Our starting design was an antibody Fv sitting against the kringle domain of human tissue-type plasminogen activator. Every structure and outcome here came from computation, so each verdict on binding is a prediction rather than a measurement.

Target: CYFGNGSAYRGTHSLTESGASCLPWNSMILIGKVYTAQNPSAQALGLGKHNYCRNPDGDAKPWCHVLKNRRLTWEYCDVPSC

Starting design: VH: QVQLQESGPGLVKPSETLSLTCTVSGFSVSFGSLHWVRQAPGKGLEWLGVIILGGVTHYNTPFTSRLTISVDTSKNQFSLKLSSVTAADTAVYYCARIGVHSSGHWGQGTLVTVSS VL: EIVLTQSPDFQSVTPKEKVTITCRASQSVYDYLHWYQQKPDQSPKLLIKHASTLDSGIPSRFSGSGSGTDFTLTINSLEAEDAATYYCQQLNSWPLTFGQGTKLEIK

Here is the predicted structure of the unmutated complex.
């Protein structure tokens, strides 16, 4: 579960509310994007070589990048609030 | 409710440092993703920079040598300092919380005029 | 840096008409693009997030479409209160950038 808006969430949930699998934060398709494992503060944001749900931008709850119909987008994760 | 409010001097002399503070409520500045945007009179929006979690900043290219964005978590504020200002820095300055998919929250803006 | 080019720069429109504004990115931003409305002497207001999702409280006459490099903001049945300047913003890559703006006036 996550507390607050999940900015501190460091669990291993990797599925979105629609059941889609999160892309790894170090995925090649994410190179150059604002929040990736290559970000200088990746460790502080909880980003790395994993596909776990995170909240690096202070959004409402943990989320991740997904591929939907061969399009890169994002979704909120199904991590329950504590 | 998330609210942002800019404050600071409305008049700054050329060559001095423009200093503004954004007071945030309903959201902790420690979560990051806090932006400054400006708009010169009659012109479009210009993104200045951001401070994200961990204190990492990204500045728009023209401002990398002059711009500093910082946070004060004890007061729940973040600030902008722009050094060596000229008349070209006259603008309305906005602080904003901008996320990839969150609602954008913007302050009301504060006009800063650079003049002798 | 990703350049966003809006079209048109200015349009004078009649109430009840359908208005279309475009935003073209110099490289793919996928669907990481927001649309803002700014009325005179006001701060920008988020209308559309992620190319096509209406922000909370935004009237359904506004819609967004597109992905990649070509995006469209549509106002079905324009109302007088929609007179404003509209900006697109990409959130794909640092630095974040805005389009140059599209000003709509009511005729």
């Amino acid at each position: 579960c996550y507390f607050g808006n999940g900015s501190a969430y460091r669990g291993t949930h990797s599925l979105t509310e629609s059941g889609a699998s999160c892309l790894p934060w170090n995925s090649m398709i994410l190179i150059g994007k604002v929040y990736t494992a290559q970000n200088p503060s990746a460790q502080a944001l909880g980003l790395g070589k994993h596909n776990y749900c995170r909240n690096p931008d202070g959004d409402a709850k943990p989320w991740c990048h997904v591929l939907k119909n061969r399009r890169l987008t994002w979704e909120y994760c199904d991590v329950p609030s504590c | 409710q998330v609210q942002l409010q800019e404050s600071g001097p409305g008049l700054v002399k050329p060559s001095e440092t423009l200093s503004l503070t954004c007071t945030v409520s309903g959201f902790s500045v420690s979560f990051g993703s806090l932006h400054w945007v400006r708009q010169a009179p009659g012109k479009g929006l210009e993104w200045l920079g951001v401070i994200i979690l961990g204190g990492v900043t990204h500045y728009n290219t023209p401002f990398t040598s002059r711009l500093t964005i910082s946070v004060d978590t004890s007061k729940n504020q973040f600030s902008l300092k722009l050094s060596s200002v000229t008349a070209a820095d006259t603008a309305v300055y906005y602080c904003a919380r901008i996320g990839v998919h969150s609602s954008g929250h913007w302050g009301q803006g504060t006009l800063v005029t650079v003049s002798s | 840096e990703i350049v966003l080019t809006q079209s048109p720069d200015f349009q004078s429109v009649t109430p009840k008409e359908k208005v279309t504004i475009t935003c073209r990115a110099s490289q793919s931003v996928y669907d990481y693009l927001h649309w803002y409305q700014q009325k005179p002497d006001q701060s920008p207001k988020l209308l559309i997030k992620h190319a096509s999702t209406l922000d909370s409280g935004i009237p359904s006459r506004f819609s967004g479409s597109g992905s990649g490099t070509d995006f469209t903001l549509t106002i079905n049945s324009l109302e007088a209160e929609d007179a404003a300047t509209y900006y697109c913003q990409q959130l794909n890559s640092w630095p974040l950038t805005f389009g140059q703006g599209t000003k709509l006036e009511i005729k």

Numbering runs sequentially along each chain. Binder residues always carry VH or VL, and all others belong to the target.

In the middle of the interface, VH V100 touched Y35, while VH H101 lay against D59, W63 and W74. To one side, VH F31 reached N5 and S7. To the other, VL N92, VL S93 and VL W94 hydrogen-bonded along the loop from G32 to V34.

## Mutant 1

We begin in VL, with Y to Q at position 32 and N to Y at position 92. The tyrosine had hydrogen-bonded to H65 and T73, the asparagine to K33 and V34.

The pair was predicted to be deleterious, so the starting design remained the parent. The mutant could not be placed reliably on the target, leaving the loss of those bonds only a possible explanation.

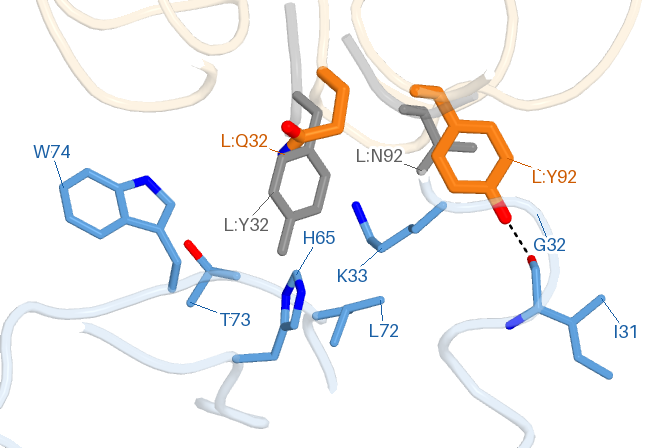
VL Y to Q at position 32 and N to Y at position 92 near K33, H65 and T73, with old side chains gray, new ones orange and target residues blue. Only one of the repeated predictions is pictured each time, with dashes for its possible hydrogen bonds; the discussion ignores those that don't recur across predictions.

## Mutant 2

Next came VH F to Q at position 31, VH G to W at position 54 and VL S to Q at position 93. The phenylalanine had rested on N5 and S7, the glycine had grazed A44, and the serine had bonded to the G32 backbone.

This set was also predicted to be deleterious and was dropped. Tryptophan may have been too bulky for a glycine's place, but the model was too uncertain to tell.

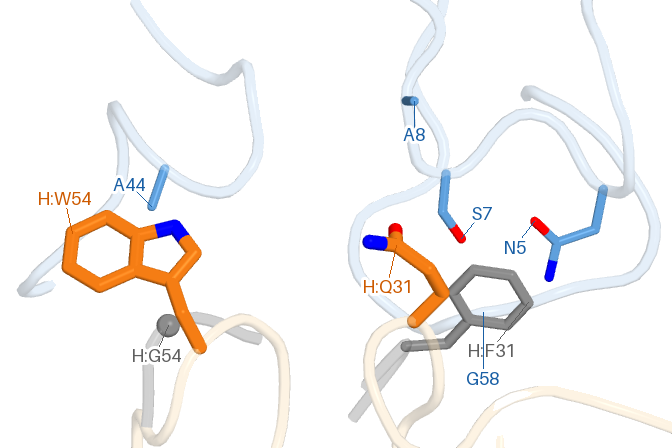
VH F to Q at position 31 and G to W at position 54, near N5, S7 and A44.

## Mutant 3

Here VH took F to G at position 31, I to L at position 52 and G to R at position 99. The phenylalanine had contacted N5 and S7, the isoleucine Y35, and the glycine, faintly, D57.

Predicted to be beneficial, this mutant became the parent. VH G31 kept little contact, but VH L52 reached L45 as well as Y35. VH R99 lay against D59 and took over a bond to the G58 backbone from VH R97. A positive charge plausibly suited this acidic loop, although no substitution can be credited alone.

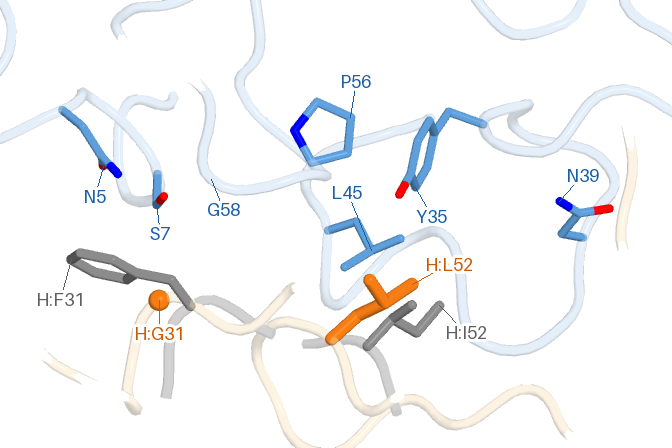
VH I to L at position 52 and F to G at position 31, near S7, Y35 and L45.

## Mutant 4

This mutant combined VH H to M at position 101, VL H to W at position 50 and VL W to F at position 94. Both histidines had touched W74, with VH H101 hydrogen-bonding to it, and the tryptophan had bonded to the V34 backbone.

The combination was predicted to be strongly deleterious, and the parent stayed. No dependable arrangement emerged, though losing hydrogen-bonding ring nitrogens may have contributed.

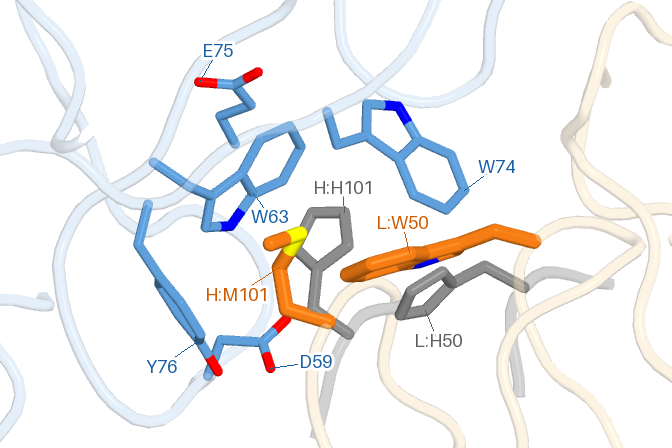
VH H to M at position 101 and VL H to W at position 50, near D59, W63 and W74.

## Mutant 5

Now consider VH G to N at position 31, L to Q at position 53 and H to W at position 101. The glycine had scarcely reached S7, the leucine had met S7 and L45, and the histidine had nestled against D59, W63 and W74.

Together they were predicted to be slightly beneficial and were carried forward. VH N31 touched S7, VH Q53 added hydrogen bonds to the S7 and N55 backbones, and VH W101 spread across W74, E75 and Y76. Pairing an amide with exposed backbone may explain part of the small gain.

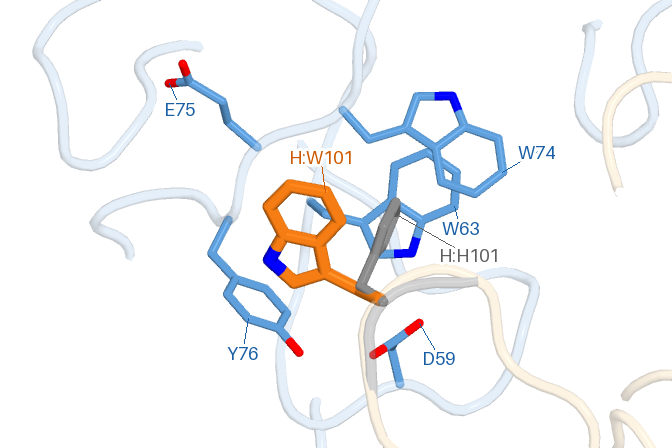
VH H to W at position 101, near W74, E75 and Y76.

## Mutant 6

VH Q to L at position 53 came with VL Y to D at position 30. The glutamine had bonded to S7 and N55, and the tyrosine had leaned on K33 and L72.

The net effect was predicted to be neutral, leaving the parent in place. VH L53 lost those bonds, while VL D30 formed a salt bridge with K33, so gain and loss may have cancelled.

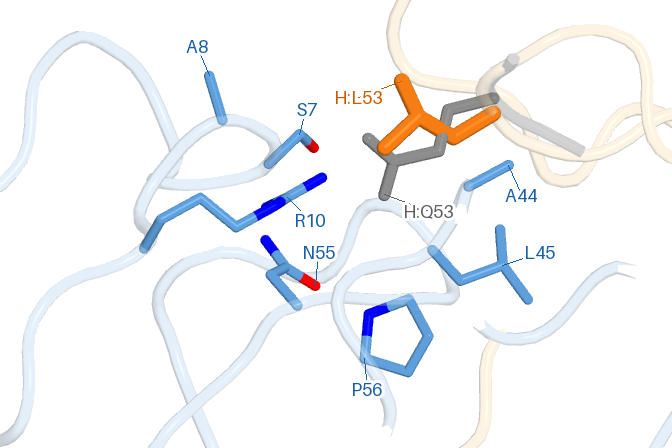
VH Q to L at position 53, near S7, L45 and N55.

## Mutant 7

In VL, Y to V at position 32 accompanied W to Y at position 94. The old tyrosine had hydrogen-bonded to H65 and W74, the tryptophan to the V34 backbone.

This pair was predicted to be neutral and was not kept. VL V32 touched only W74 and VL Y94 only V34. The contacts do not explain why losing the bonds cost so little.

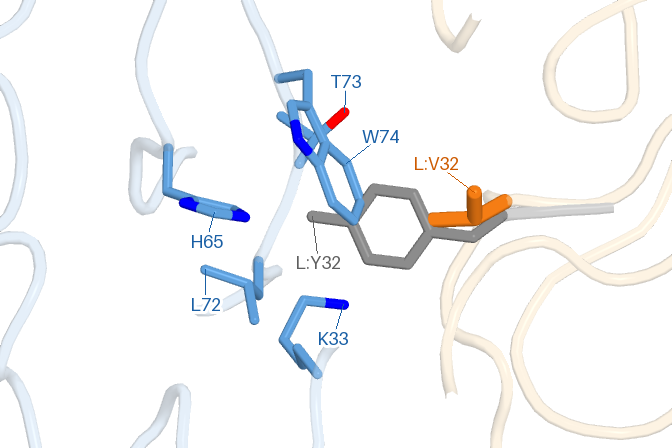
VL Y to V at position 32, near H65 and W74.

## Mutant 8

Here VH Q to P at position 53 joined VL Y to D at position 30. Again, the glutamine had bonded to S7 and N55, and the tyrosine had touched K33 and L72.

The parent stayed, as the change was predicted to be neutral. VH P53 merely rested against S7, and the salt bridge from VL D30 to K33 perhaps compensated.

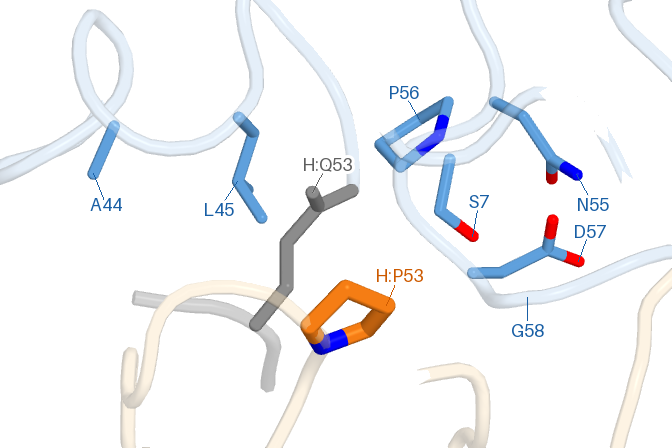
VH Q to P at position 53, near S7, L45 and N55.

## Mutant 9

The substitutions were VH N to T at position 31, VH R to H at position 97 and VL Y to F at position 30. The asparagine had touched S7, the arginine had brushed G58, and the tyrosine had met K33 and L72.

They were predicted to be deleterious and were set aside. VH T31 and VH H97 both contacted G58, and VL F30 kept the tyrosine's partners, but VH S33 lost its bond to D57. Removing a positive charge near the acidic loop may have hurt.

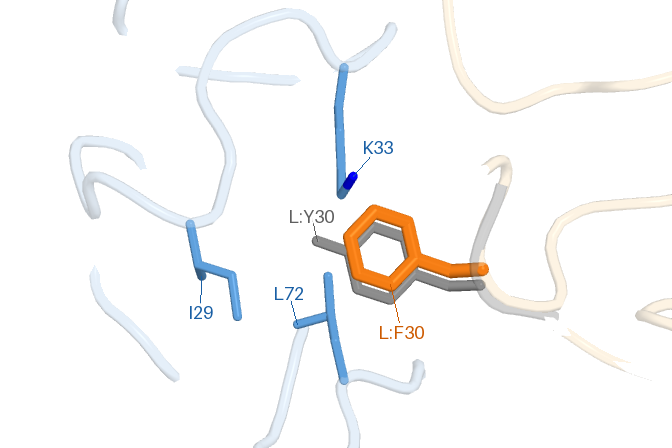
VL Y to F at position 30, near K33 and L72.

## Mutant 10

VH R to S at position 99 was combined with VL Y to W at position 30 and VL H to Y at position 50. The arginine had engaged G58 and D59, the tyrosine K33 and L72, and the histidine, marginally, W74.

Predicted to be neutral, these did not displace the parent. VH S99 touched D57, VL W30 reached I29, R71 and L72, and VL Y50 hydrogen-bonded to T73. Broader aromatic contact may have offset the missing arginine.

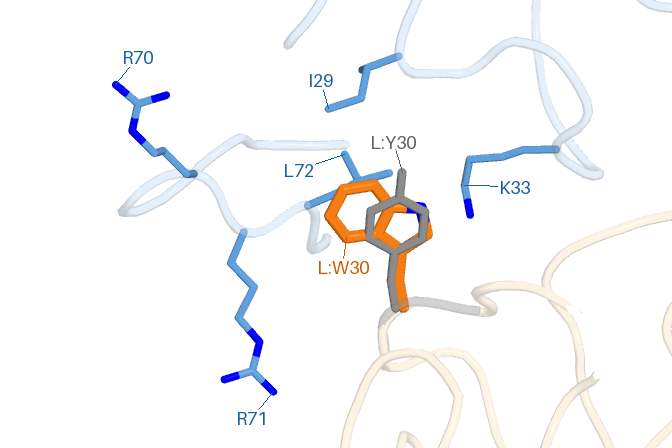
VL Y to W at position 30, near I29, R71 and L72.

## Mutant 11

Now take VL Y to F at position 32 and N to G at position 92. The old side chains had made hydrogen bonds, the tyrosine to H65 and W74 and the asparagine to K33.

The exchange was predicted to be neutral, and the parent was retained. VL F32 lay against T73 and W74, and VL G92 preserved a backbone bond with V34. The side-chain bonds appeared dispensable here.

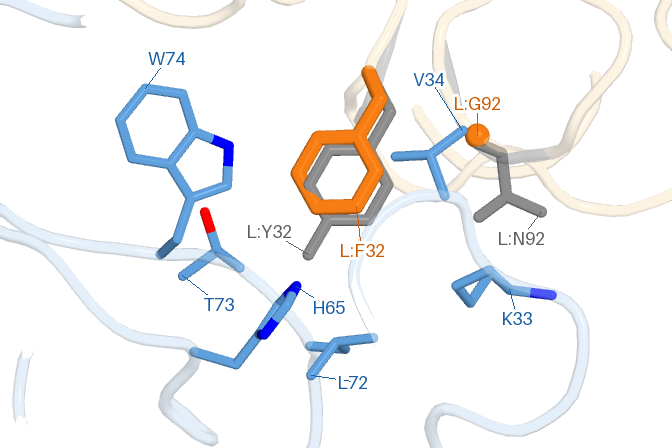
VL Y to F at position 32 and N to G at position 92, near K33, V34 and W74.

## Mutant 12

This mutant carried VH V to L at position 100, VH W to P at position 101 and VL S to T at position 93. The valine and tryptophan had both touched W74 and bonded through their backbones to D59, while the serine had bonded to G32.

It was predicted to be deleterious and went no further. VH L100 reached Y35 and W63, and VL T93 kept the serine's bond. VH P101 fitted against W63 and W74, but both backbone bonds to D59 disappeared, perhaps partly because proline has no amide hydrogen to donate.

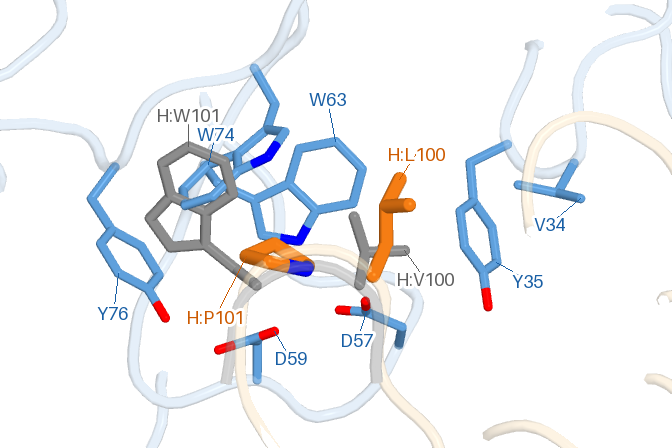
VH W to P at position 101 and V to L at position 100, near Y35, D59 and W63.

## Mutant 13

Next were VH Q to Y at position 53, VH W to H at position 101 and VL Y to V at position 30. The glutamine had bonded to S7 and N55, the tryptophan had covered W74 through Y76, and the tyrosine had contacted K33 and L72.

The result was predicted to be neutral, so the parent held. VH H101 regained W63 and a hydrogen bond to W74, possibly balancing the bonds lost by VH Y53 and the sparse contact of VL V30.

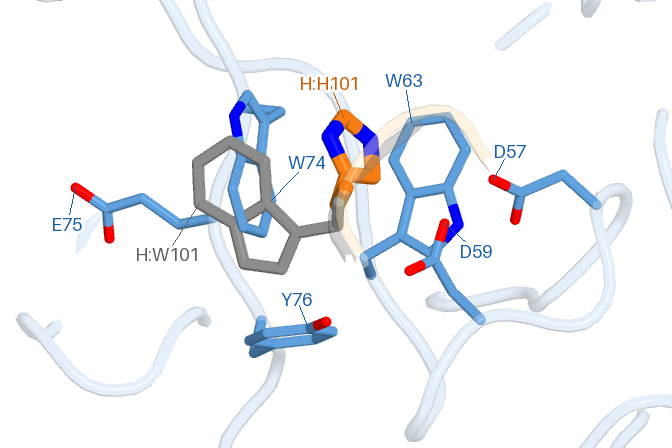
VH W to H at position 101, near D59, W63 and W74.

## Mutant 14

In VH, V to L at position 100 was paired with W to H at position 101. Both old side chains had touched W74, the tryptophan also reaching E75 and Y76.

This pair was predicted to be strongly beneficial and became the parent. VH L100 settled among V34, Y35, D57 and W63, while VH H101 touched W63 and hydrogen-bonded to D59 and W74. Each had appeared in other combinations without a gain, so they may work together, with leucine filling a largely hydrophobic hollow and histidine supplying polar contacts beside it.

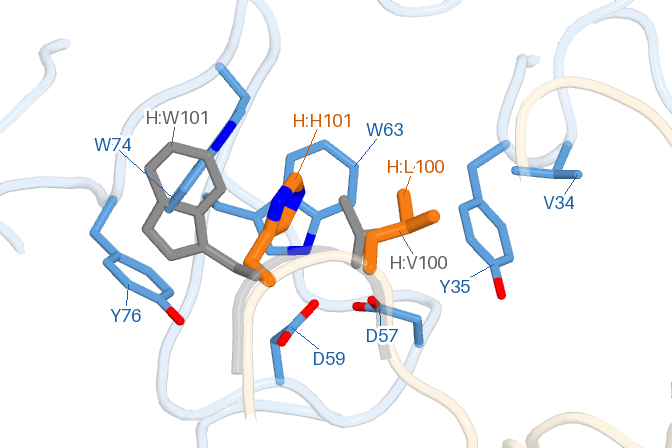
VH W to H at position 101 and V to L at position 100, near Y35, W63 and W74.

## What the predictions favor

Mutant 14 was the best overall, with a confidently modelled interface and predicted binding far better than the start's. It differed by VH N31, VH L52, VH Q53, VH R99 and VH L100.

Final design: VH: QVQLQESGPGLVKPSETLSLTCTVSGFSVSNGSLHWVRQAPGKGLEWLGVILQGGVTHYNTPFTSRLTISVDTSKNQFSLKLSSVTAADTAVYYCARIRLHSSGHWGQGTLVTVSS VL: EIVLTQSPDFQSVTPKEKVTITCRASQSVYDYLHWYQQKPDQSPKLLIKHASTLDSGIPSRFSGSGSGTDFTLTINSLEAEDAATYYCQQLNSWPLTFGQGTKLEIK

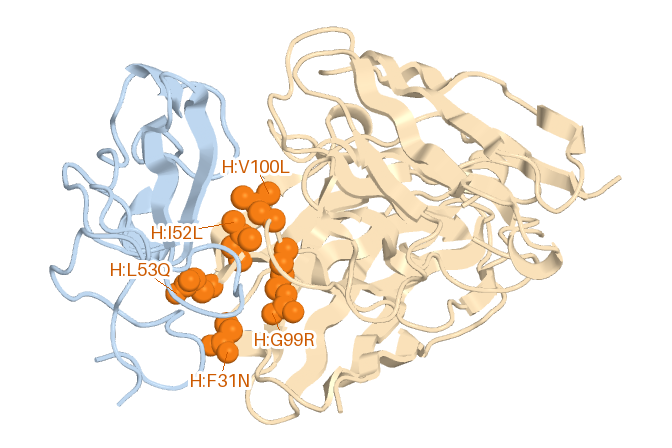
The final complex, with the target pale blue, the binder pale orange and side chains that differ from the start as orange spheres.

So what did this target want? At the center, the predictions favored VH L100 beside VH H101, an aliphatic side chain and a compact polar ring against Y35, W63 and W74. More tentatively, they favored positive charge near D57 and D59, leucine at VH position 52, and an amide at VH position 53. VL supplied backbone contacts along G32 to V34 and tolerated several side chains at positions 30 and 32.

The predictions argued against combinations containing methionine or proline at VH position 101, histidine at VH position 97, or bulky rings at VH position 54 or VL position 92, though none of these was tested alone.